The target is an MmcQ-like protein from an unclassified Phycicoccus.

Target sequence: MTGIEDVLRLGTELERSYPVHVRGRLKFRVGQIVYVAFSLDETIMGFAFPRDERAALVAGDPHTFSMPSASDLRFNWVHANLAALDPSEARELVVDAWRMVVPQKVSRAYDLTHPDGPG

Starting binder sequence: SEKLERAKRYFLELLKTFAAQGIKMSFMDRVVEENREEINREVRRIVRGGSSLRGIRKGLYKYAMRVYEKAKREAREEGYLLSEEDQ

Computed backbone of the complex, before any changes:
Amino acid sequence: MTGIEDVLRLGTELERSYPVHVRGRLKFRVGQIVYVAFSLDETIMGFAFPRDERAALVAGDPHTFSMPSASDLRFNWVHANLAALDPSEARELVVDAWRMVVPQKVSRAYDLTHPDGPG
Amino acid sequence: SEKLERAKRYFLELLKTFAAQGIKMSFMDRVVEENREEINREVRRIVRGGSSLRGIRKGLYKYAMRVYEKAKREAREEGYLLSEEDQ
């Protein structure tokens, strides 16, 4: 369960990233684009993930990952069960989700200051 | 290592998911057991060769698909394909 604290830290620290609450649910945005969102009870994290790769992710770890709701199937989006999600993996997933919504220059600048990945 | 153990689990779960679509699980289990050493070597190679978790998972997916496709051909020859009623 320590993974949510790391995600919250990253969401406030990543460049151009900021938190908002929408109908009680915590989300992280860059500009107007949501790239991480929590369920109301904070047991599920939705995050940006390539639509054409998410079925493979779910197939390889169905206890942790699941498909989004029907209304979200058209988006680059997938769900994770936070209780099952390894903290180091959570950090990698959040950074990768953020990379999908920032310019490549911003993503690359992050790599220069984090050669060993998110910490 | 824990990273390697998680990768093995991911690989095996992919095979279970693929098998459920076309072949009897008992046959897939046999293929995995008979090829345990080769699978362990190849999974380790994929983990060591990957620079990111996402890249490692893509490699595991490709390898799992190859193992499944070979197993499916063998299952067809030996009568272990799922019937229409099993699907």

Every structure and outcome here is a computed prediction, with no laboratory measurement behind it.

## Mutant 1: L53S, Y80Q

In the starting binder, L53 on helix 3 rests against target E89 and E92, while loop residue Y80 has no lasting target contact. For L53S with Y80Q, the model expects binding to fall sharply, so the starting design remains the running best. S53 trades the leucine's packing for hydrogen bonds to target E92, one involving backbone, and Q80 stays clear of the target. These contacts alone do not explain so large a drop.

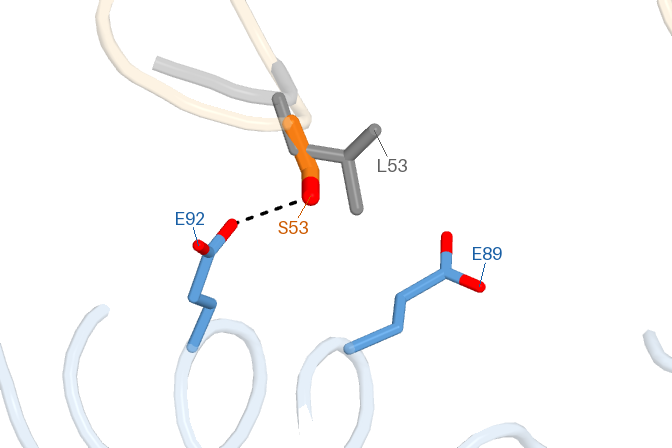
L53S beside target E89 and E92, with the old side chain gray, the new one orange and target residues blue. In every panel, a dashed line is a polar contact in that particular model; the text counts only contacts that most of the models share.

## Mutant 2: L53S, E85D

Binder L53, which touches target E89 and E92, again becomes serine, now alongside a substitution at E85, a loop residue outside the interface. The pair is annotated as affinity-enhancing in the prediction and becomes the running best.

S53 lies against target E89, D85 makes no stable contact, and the binder shifts. Binder R6 gives up its salt bridge with target D86 for one with D61 and also meets G60, while binder Y10 leaves target G60 and loses its hydrogen bond to the A56 backbone. The new seating may underlie the gain, but serine cannot take sole credit, since mutant 1 also carries it.

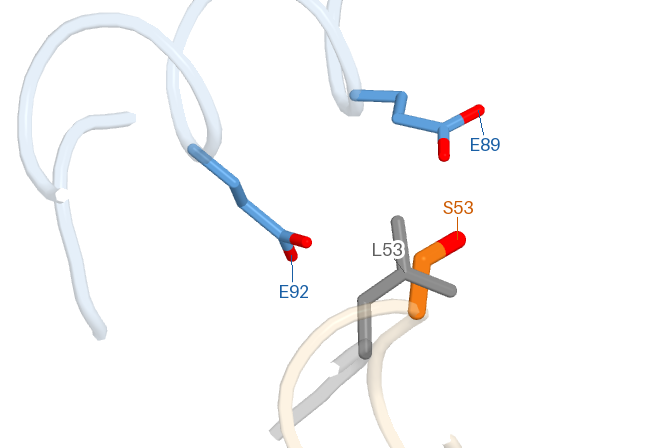
L53S with target E89 and E92.

## Mutant 3: E13F, L14Q, R57F

On binder helix 1, E13 lies across target A55, A56 and A59, and L14 touches target E53 and A56. On helix 3, R57 forms a salt bridge with target E89. Assessed against the target, this mutant shows a large predicted loss in affinity and is dropped. The model cannot place it reliably. Phenylalanine cannot replace the arginine's charge pairing, and the helix 1 substitutions may spoil the fit over the target's alanines.

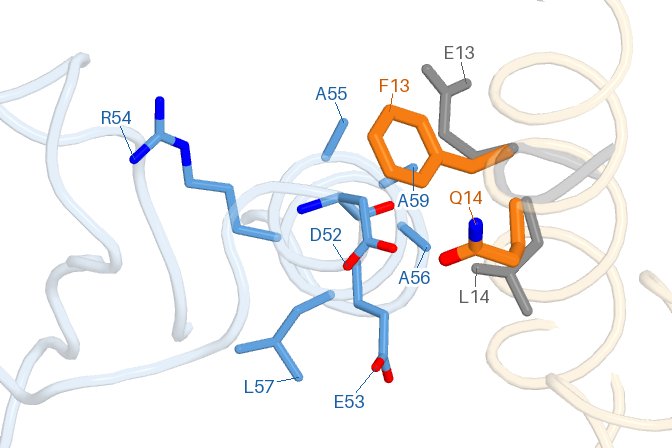
E13F and L14Q laid onto the earlier pose, near target E53, A55, A56 and A59.

## Mutant 4: R6W, R9E, Y10F

All three positions are on binder helix 1. R6 pairs with target D61, R9 hydrogen-bonds to the backbone of target A59 and G60, and Y10 hydrogen-bonds to target E53 while covering A56 and L57. Benchmarked against the running best, the mutant ranks far lower for predicted binding and is discarded. No dependable pose emerges. The likely cost is the joint loss of a salt bridge, the arginine's hydrogen-bond donors and the tyrosine hydroxyl.

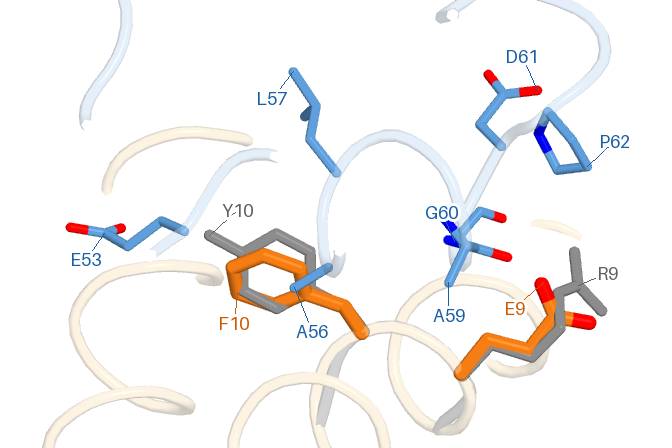
Y10F and R9E laid onto the earlier pose, near target E53, A56, L57, A59 and G60.

## Mutant 5: E69R, E78N

Binder E69 and E78 sit on helix 3, neither in steady contact with the target. The model expects binding to fall steeply, and the running best is unchanged. The new residues also stay outside the interface, but nearer the target, binder S53 leaves target E89 and gains a backbone hydrogen bond with E92, binder R54 loses its own such bond, and binder R57 gains a salt bridge with target D96. The effect appears indirect, and the contacts do not reveal its cause.

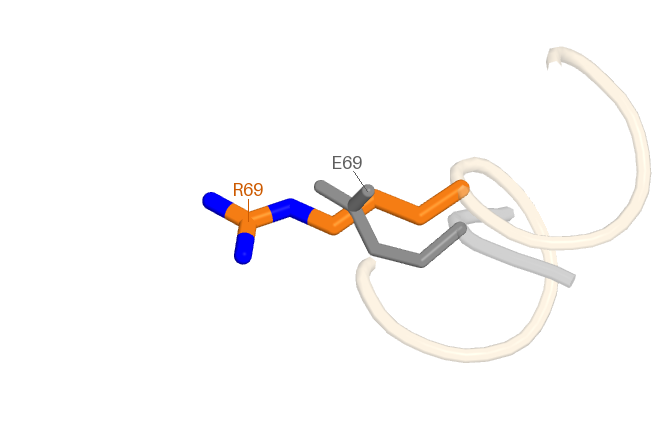
E69R, with no target residue near enough to draw.

## Mutant 6: R6A, L14Y, R54Q

Binder R6 pairs with target D61, and L14 touches target E53 and A56. R54, on helix 3, makes a salt bridge with target D96 and a backbone hydrogen bond with E92, though it lies near the like charge of target R99. The predicted effect is strongly affinity-reducing, and the mutant is not kept. Its position on the target is uncertain. Removing a salt bridge from each contacting helix plausibly loosens both, and the larger tyrosine may add crowding.

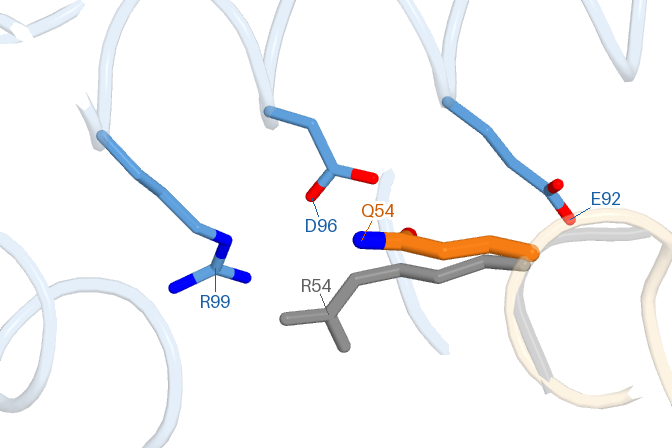
R54Q laid onto the earlier pose, with target E92, D96 and R99.

## Mutant 7: E13K, S53A

Binder E13 covers target A55, A56 and A59, and binder S53 touches target E89. This mutant gives a large computed loss in affinity and is set aside. The model finds no convincing placement. Neither original residue has a salt bridge to lose, so the contacts do not show whether the charge reversal or the missing hydroxyl matters more.

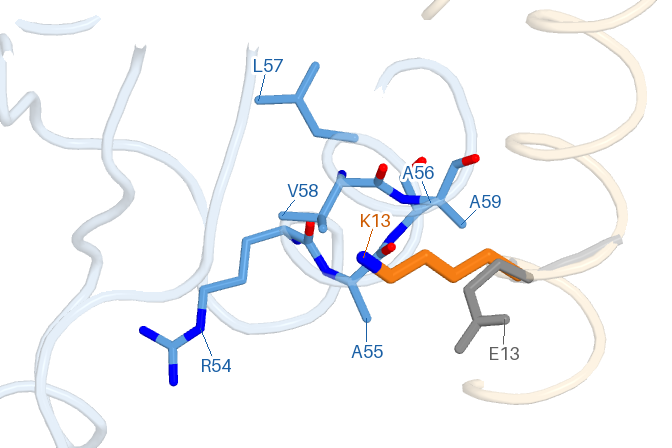
E13K laid onto the earlier pose, near target A55, A56 and A59.

## Mutant 8: N40D, M65K, E78N

Binder N40 is on helix 2, M65 and E78 are on helix 3, and none maintains a target contact. Compared with the running best, the mutant ranks higher for predicted binding, and all three substitutions are carried forward. The new residues do not engage the target either, leaving the gain unexplained by contacts. E78N also occurs in mutant 5, which casts suspicion on E69R there without proving it responsible.

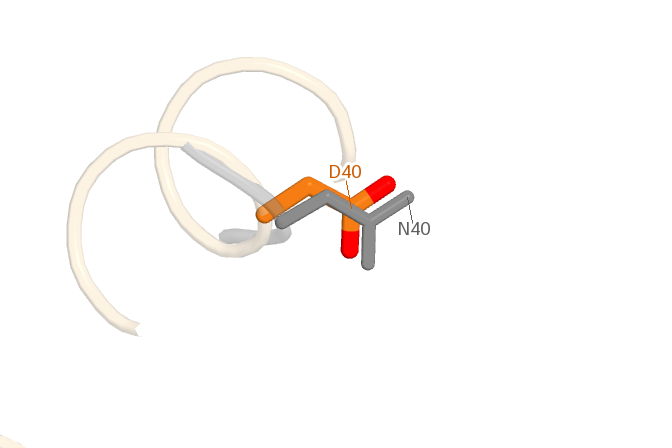
N40D, with no target residue within drawing range.

## Mutant 9: Y10D, L14D, S52D

Binder Y10 and L14 together cover target E53, A56 and L57, while loop residue S52 only grazes target E92. For the three aspartates, the model expects binding to fall greatly, and they are not retained. The binder adopts a different pose in which none of them holds a target contact. Short, negative side chains probably lose the nonpolar packing and are repelled by this acidic surface.

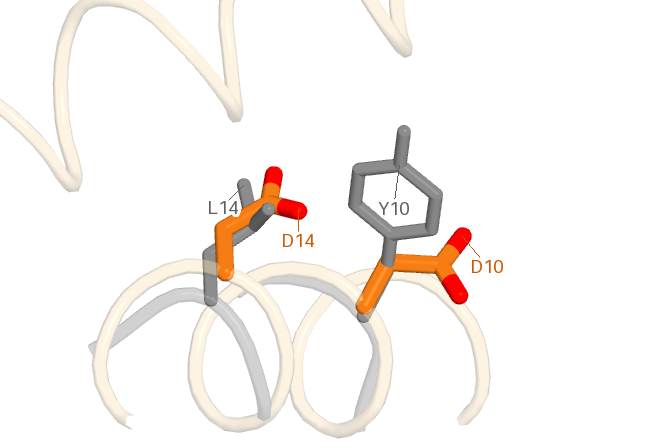
Y10D and L14D, with the old binder laid onto the new pose and no target residue close enough to draw.

## Mutant 10: E13N, L14Y, S52N

Binder E13 and L14 both touch target A56 and its neighbors, and binder S52 brushes target E92. The modelled effect is strongly affinity-reducing, so the running best stands.

The binder shifts, with N13 hydrogen-bonding to the target G60 backbone and Y14 moving onto target A59 and G60, while N52 remains marginal. Binder R6 returns from target D61 to D86, which binder E2 now approaches with a like charge. This resembles the starting arrangement, suggesting that the altered side chains suit the newer seating poorly.

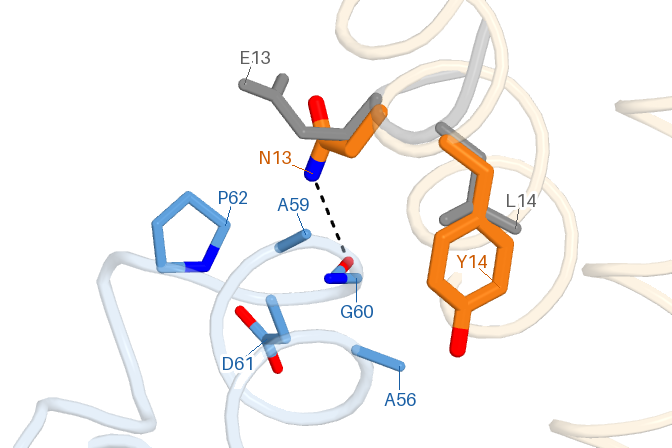
E13N and L14Y, with the old binder laid onto the new pose, near target A56, A59 and G60.

## Mutant 11: R6K, R54L

Binder R6 forms a salt bridge with target D61, and binder R54 forms one with target D96. The mutant shows a large predicted loss in affinity and is dropped. K6 preserves the arginine's contacts with target G60 and D61. L54 still touches target D96 but loses the salt bridge and the backbone hydrogen bond with E92. Position 54 is thus the likelier cause, even with the repulsion from target R99 removed, although neither substitution is tested alone.

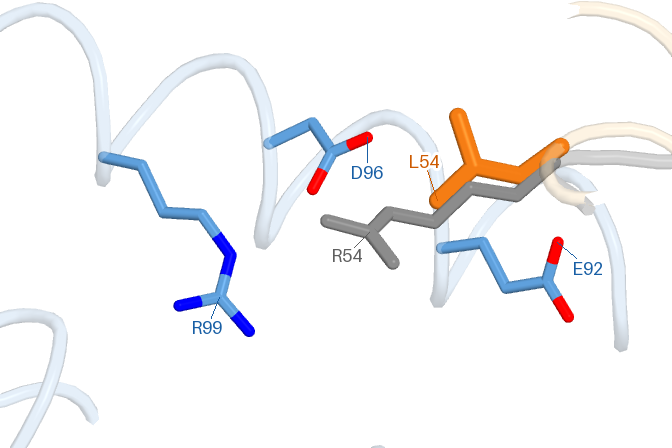
R54L with target E92, D96 and R99.

## Mutant 12: R6Y, R9L, Y10F

Binder R6, R9 and Y10 supply the polar links from helix 1 to target D61, the A59 and G60 backbone, and E53, respectively. Against the running best, this mutant ranks far lower for predicted binding and is discarded. It has no reliable pose. As with mutant 4, the result suggests that hydrophobic bulk cannot stand in for these directional interactions.

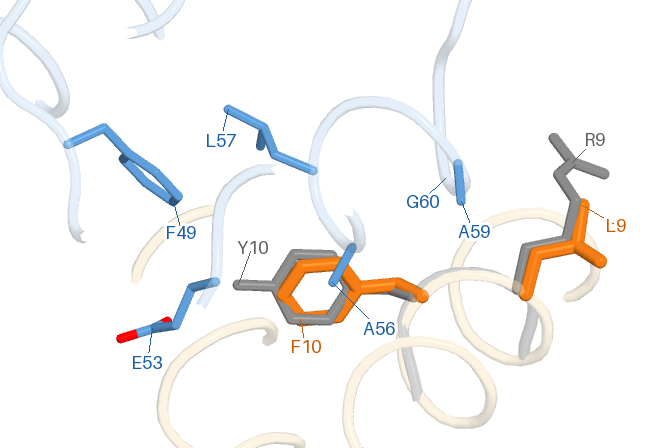
Y10F and R9L laid onto the earlier pose, near target E53, A56, L57, A59 and G60.

## Mutant 13: R6M, E13D, S53R

Binder R6 pairs with target D61, E13 spans target A55, A56 and A59, and S53 meets target E89. The model expects binding to fall sharply, and nothing is carried forward. The complex is too uncertain to assign contacts. Methionine lacks the charge for a salt bridge, aspartate has less reach than glutamate, and arginine may be too large for position 53 in this pose, despite the nearby acids.

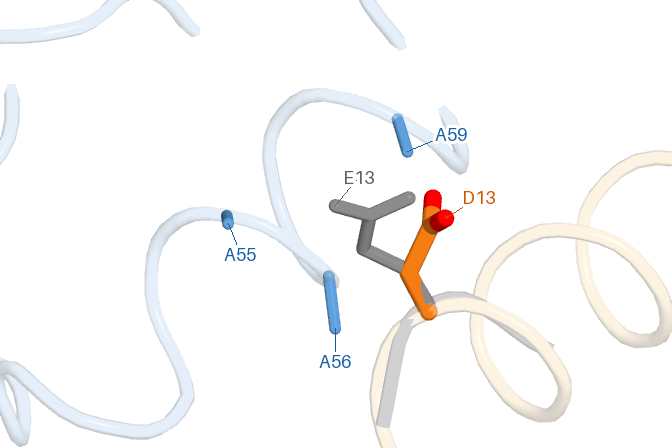
E13D laid onto the earlier pose, with target A55, A56 and A59.

## Mutant 14: R9I, L14K, R54Q

Binder R9 binds the backbone of target A59 and G60, L14 rests on target E53 and A56, and R54 pairs with target D96. The prediction marks this set as strongly affinity-reducing, and it is not kept. No trustworthy placement is found. Isoleucine has no side-chain donor and glutamine no charge, and any attraction between the new lysine and target E53 apparently fails to compensate.

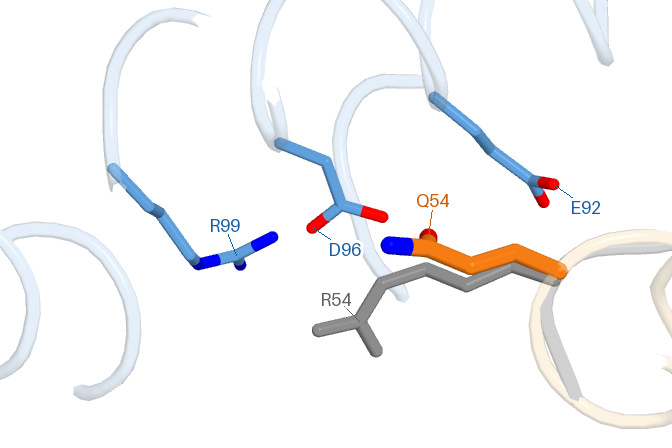
R54Q laid onto the earlier pose, beside target E92, D96 and R99.

## Mutant 15: R9Y, Y10P, Y61S

Binder R9 contacts target A59 and G60, while Y10 and the helix 3 residue Y61 both meet target E53. The mutant gives a large computed loss in affinity and is set aside. The model cannot settle on a pose. Proline probably distorts helix 1, and removing both original tyrosines would strip much of the cover from target E53.

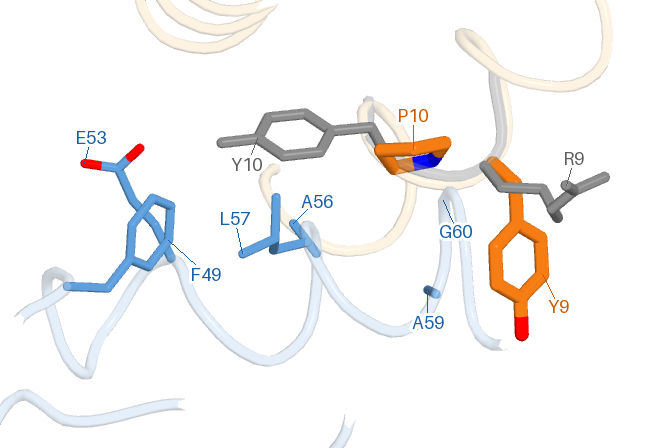
Y10P and R9Y laid onto the earlier pose, near target E53, A56, L57, A59 and G60.

## Mutant 16: R6Y, Y10I, R57I

Binder R6, Y10 and R57 each engage a target carboxylate, at D61, E53 and E89 respectively. Measured by prediction alone, the mutant ranks far below the running best for binding and is dropped. Its docking is unresolved. Two positive charges disappear and neither isoleucine can hydrogen-bond through its side chain, which likely leaves these acids poorly partnered.

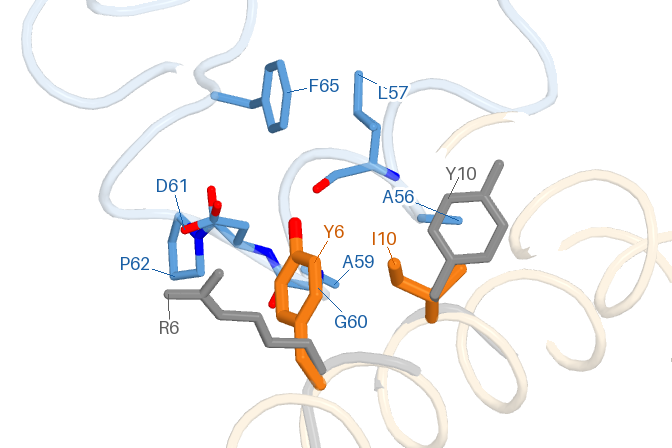
Y10I and R6Y laid onto the earlier pose, near target A56, L57, G60 and D61.

## Mutant 17: E13Q, Y61W

Binder E13 lies over target A55, A56 and A59, and binder Y61 leans on target E53. The model expects binding to fall, and the running best is retained. Q13 and W61 keep the same partners, which may be why the decline is not steeper, but the contacts do not explain the decline itself. Binder S53 gains a backbone hydrogen bond with target E92, as in mutants 1 and 5, so that extra bond is no sign of improvement.

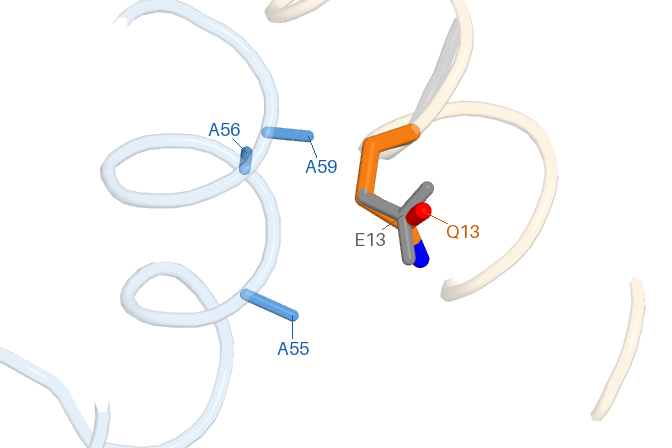
E13Q with target A55, A56 and A59.

## Mutant 18: R6S, Y10W, R57Y

Binder R6 and R57 form salt bridges with target D61 and E89, and Y10 hydrogen-bonds to target E53 over A56 and L57. The computed effect is strongly affinity-reducing, and the mutant is discarded. No credible pose results. Hydroxyl groups are probably weak replacements for the arginine charges, and tryptophan may not reproduce the tyrosine's geometry.

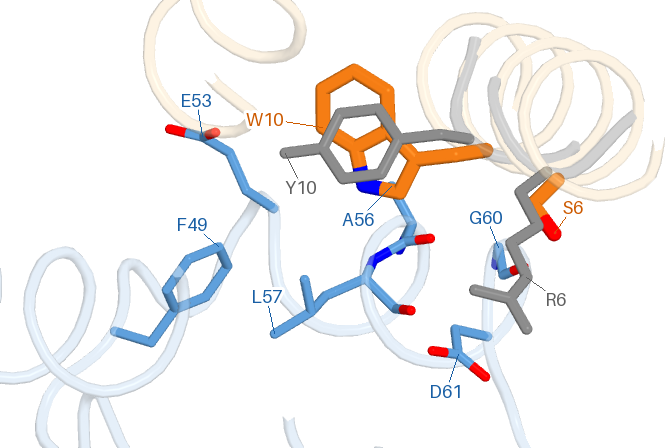
Y10W and R6S laid onto the earlier pose, near target E53, A56, L57, G60 and D61.

## Mutant 19: V31Q, G50N, Y80Q

Binder V31 is on helix 2, G50 and Y80 are in loops, and none has a persistent target contact. This mutant shows a predicted gain in affinity and becomes the running best. The new polar residues also lie outside the interface, so contacts do not account for the gain. Y80Q is shared with mutant 1, showing that its outcome depends on the accompanying sequence.

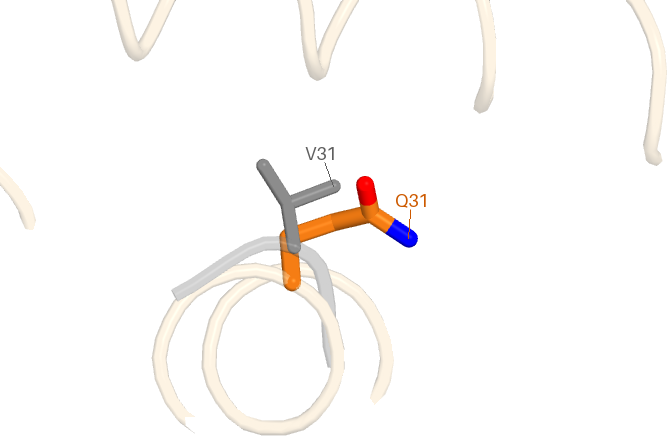
V31Q, with no target residue close enough to show.

## The final design and what the predictions favor

Mutant 19 is the best design overall, with a confidently modelled interface and far better predicted binding than the start. It carries V31Q, N40D, G50N, L53S, M65K, E78N, Y80Q and E85D.

Final binder sequence: SEKLERAKRYFLELLKTFAAQGIKMSFMDRQVEENREEIDREVRRIVRGNSSSRGIRKGLYKYAKRVYEKAKREARENGQLLSEDDQ

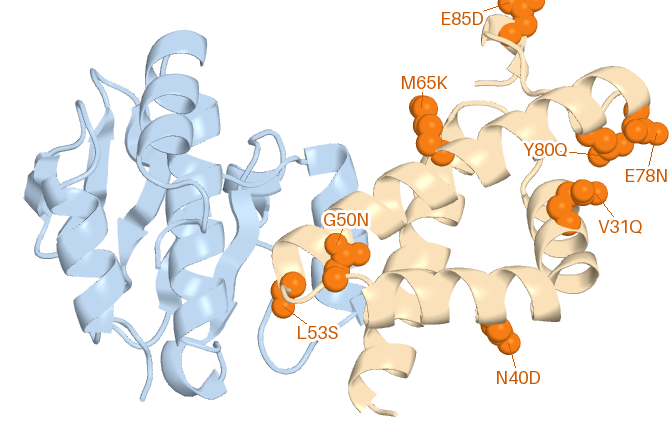
The final complex, with the target pale blue, the binder pale orange and side chains that differ from the start as orange spheres.

The predictions favor a binder that meets this acidic surface with positive charges on two helices: R6 for target D61, R54 for target D96 and R57 for target E89. Between the acids, helix 1 covers the target's small residues. Binder R9 donates hydrogen bonds to the A59 and G60 backbone, Y10 combines a ring over A56 and L57 with a hydrogen bond to E53, and E13 and L14 fit closely around A56. On helix 3, the favored design has a small serine at 53 against target E89 and a tyrosine at 61 against target E53.

The predictions disfavor exchanging the arginines for uncharged residues, placing aspartates on the contact face, and putting proline in helix 1. Positions away from the interface merit exploration, as they can move predicted binding in either direction. Because every mutant combines substitutions, these preferences are inferred from groups and are not established for any single position.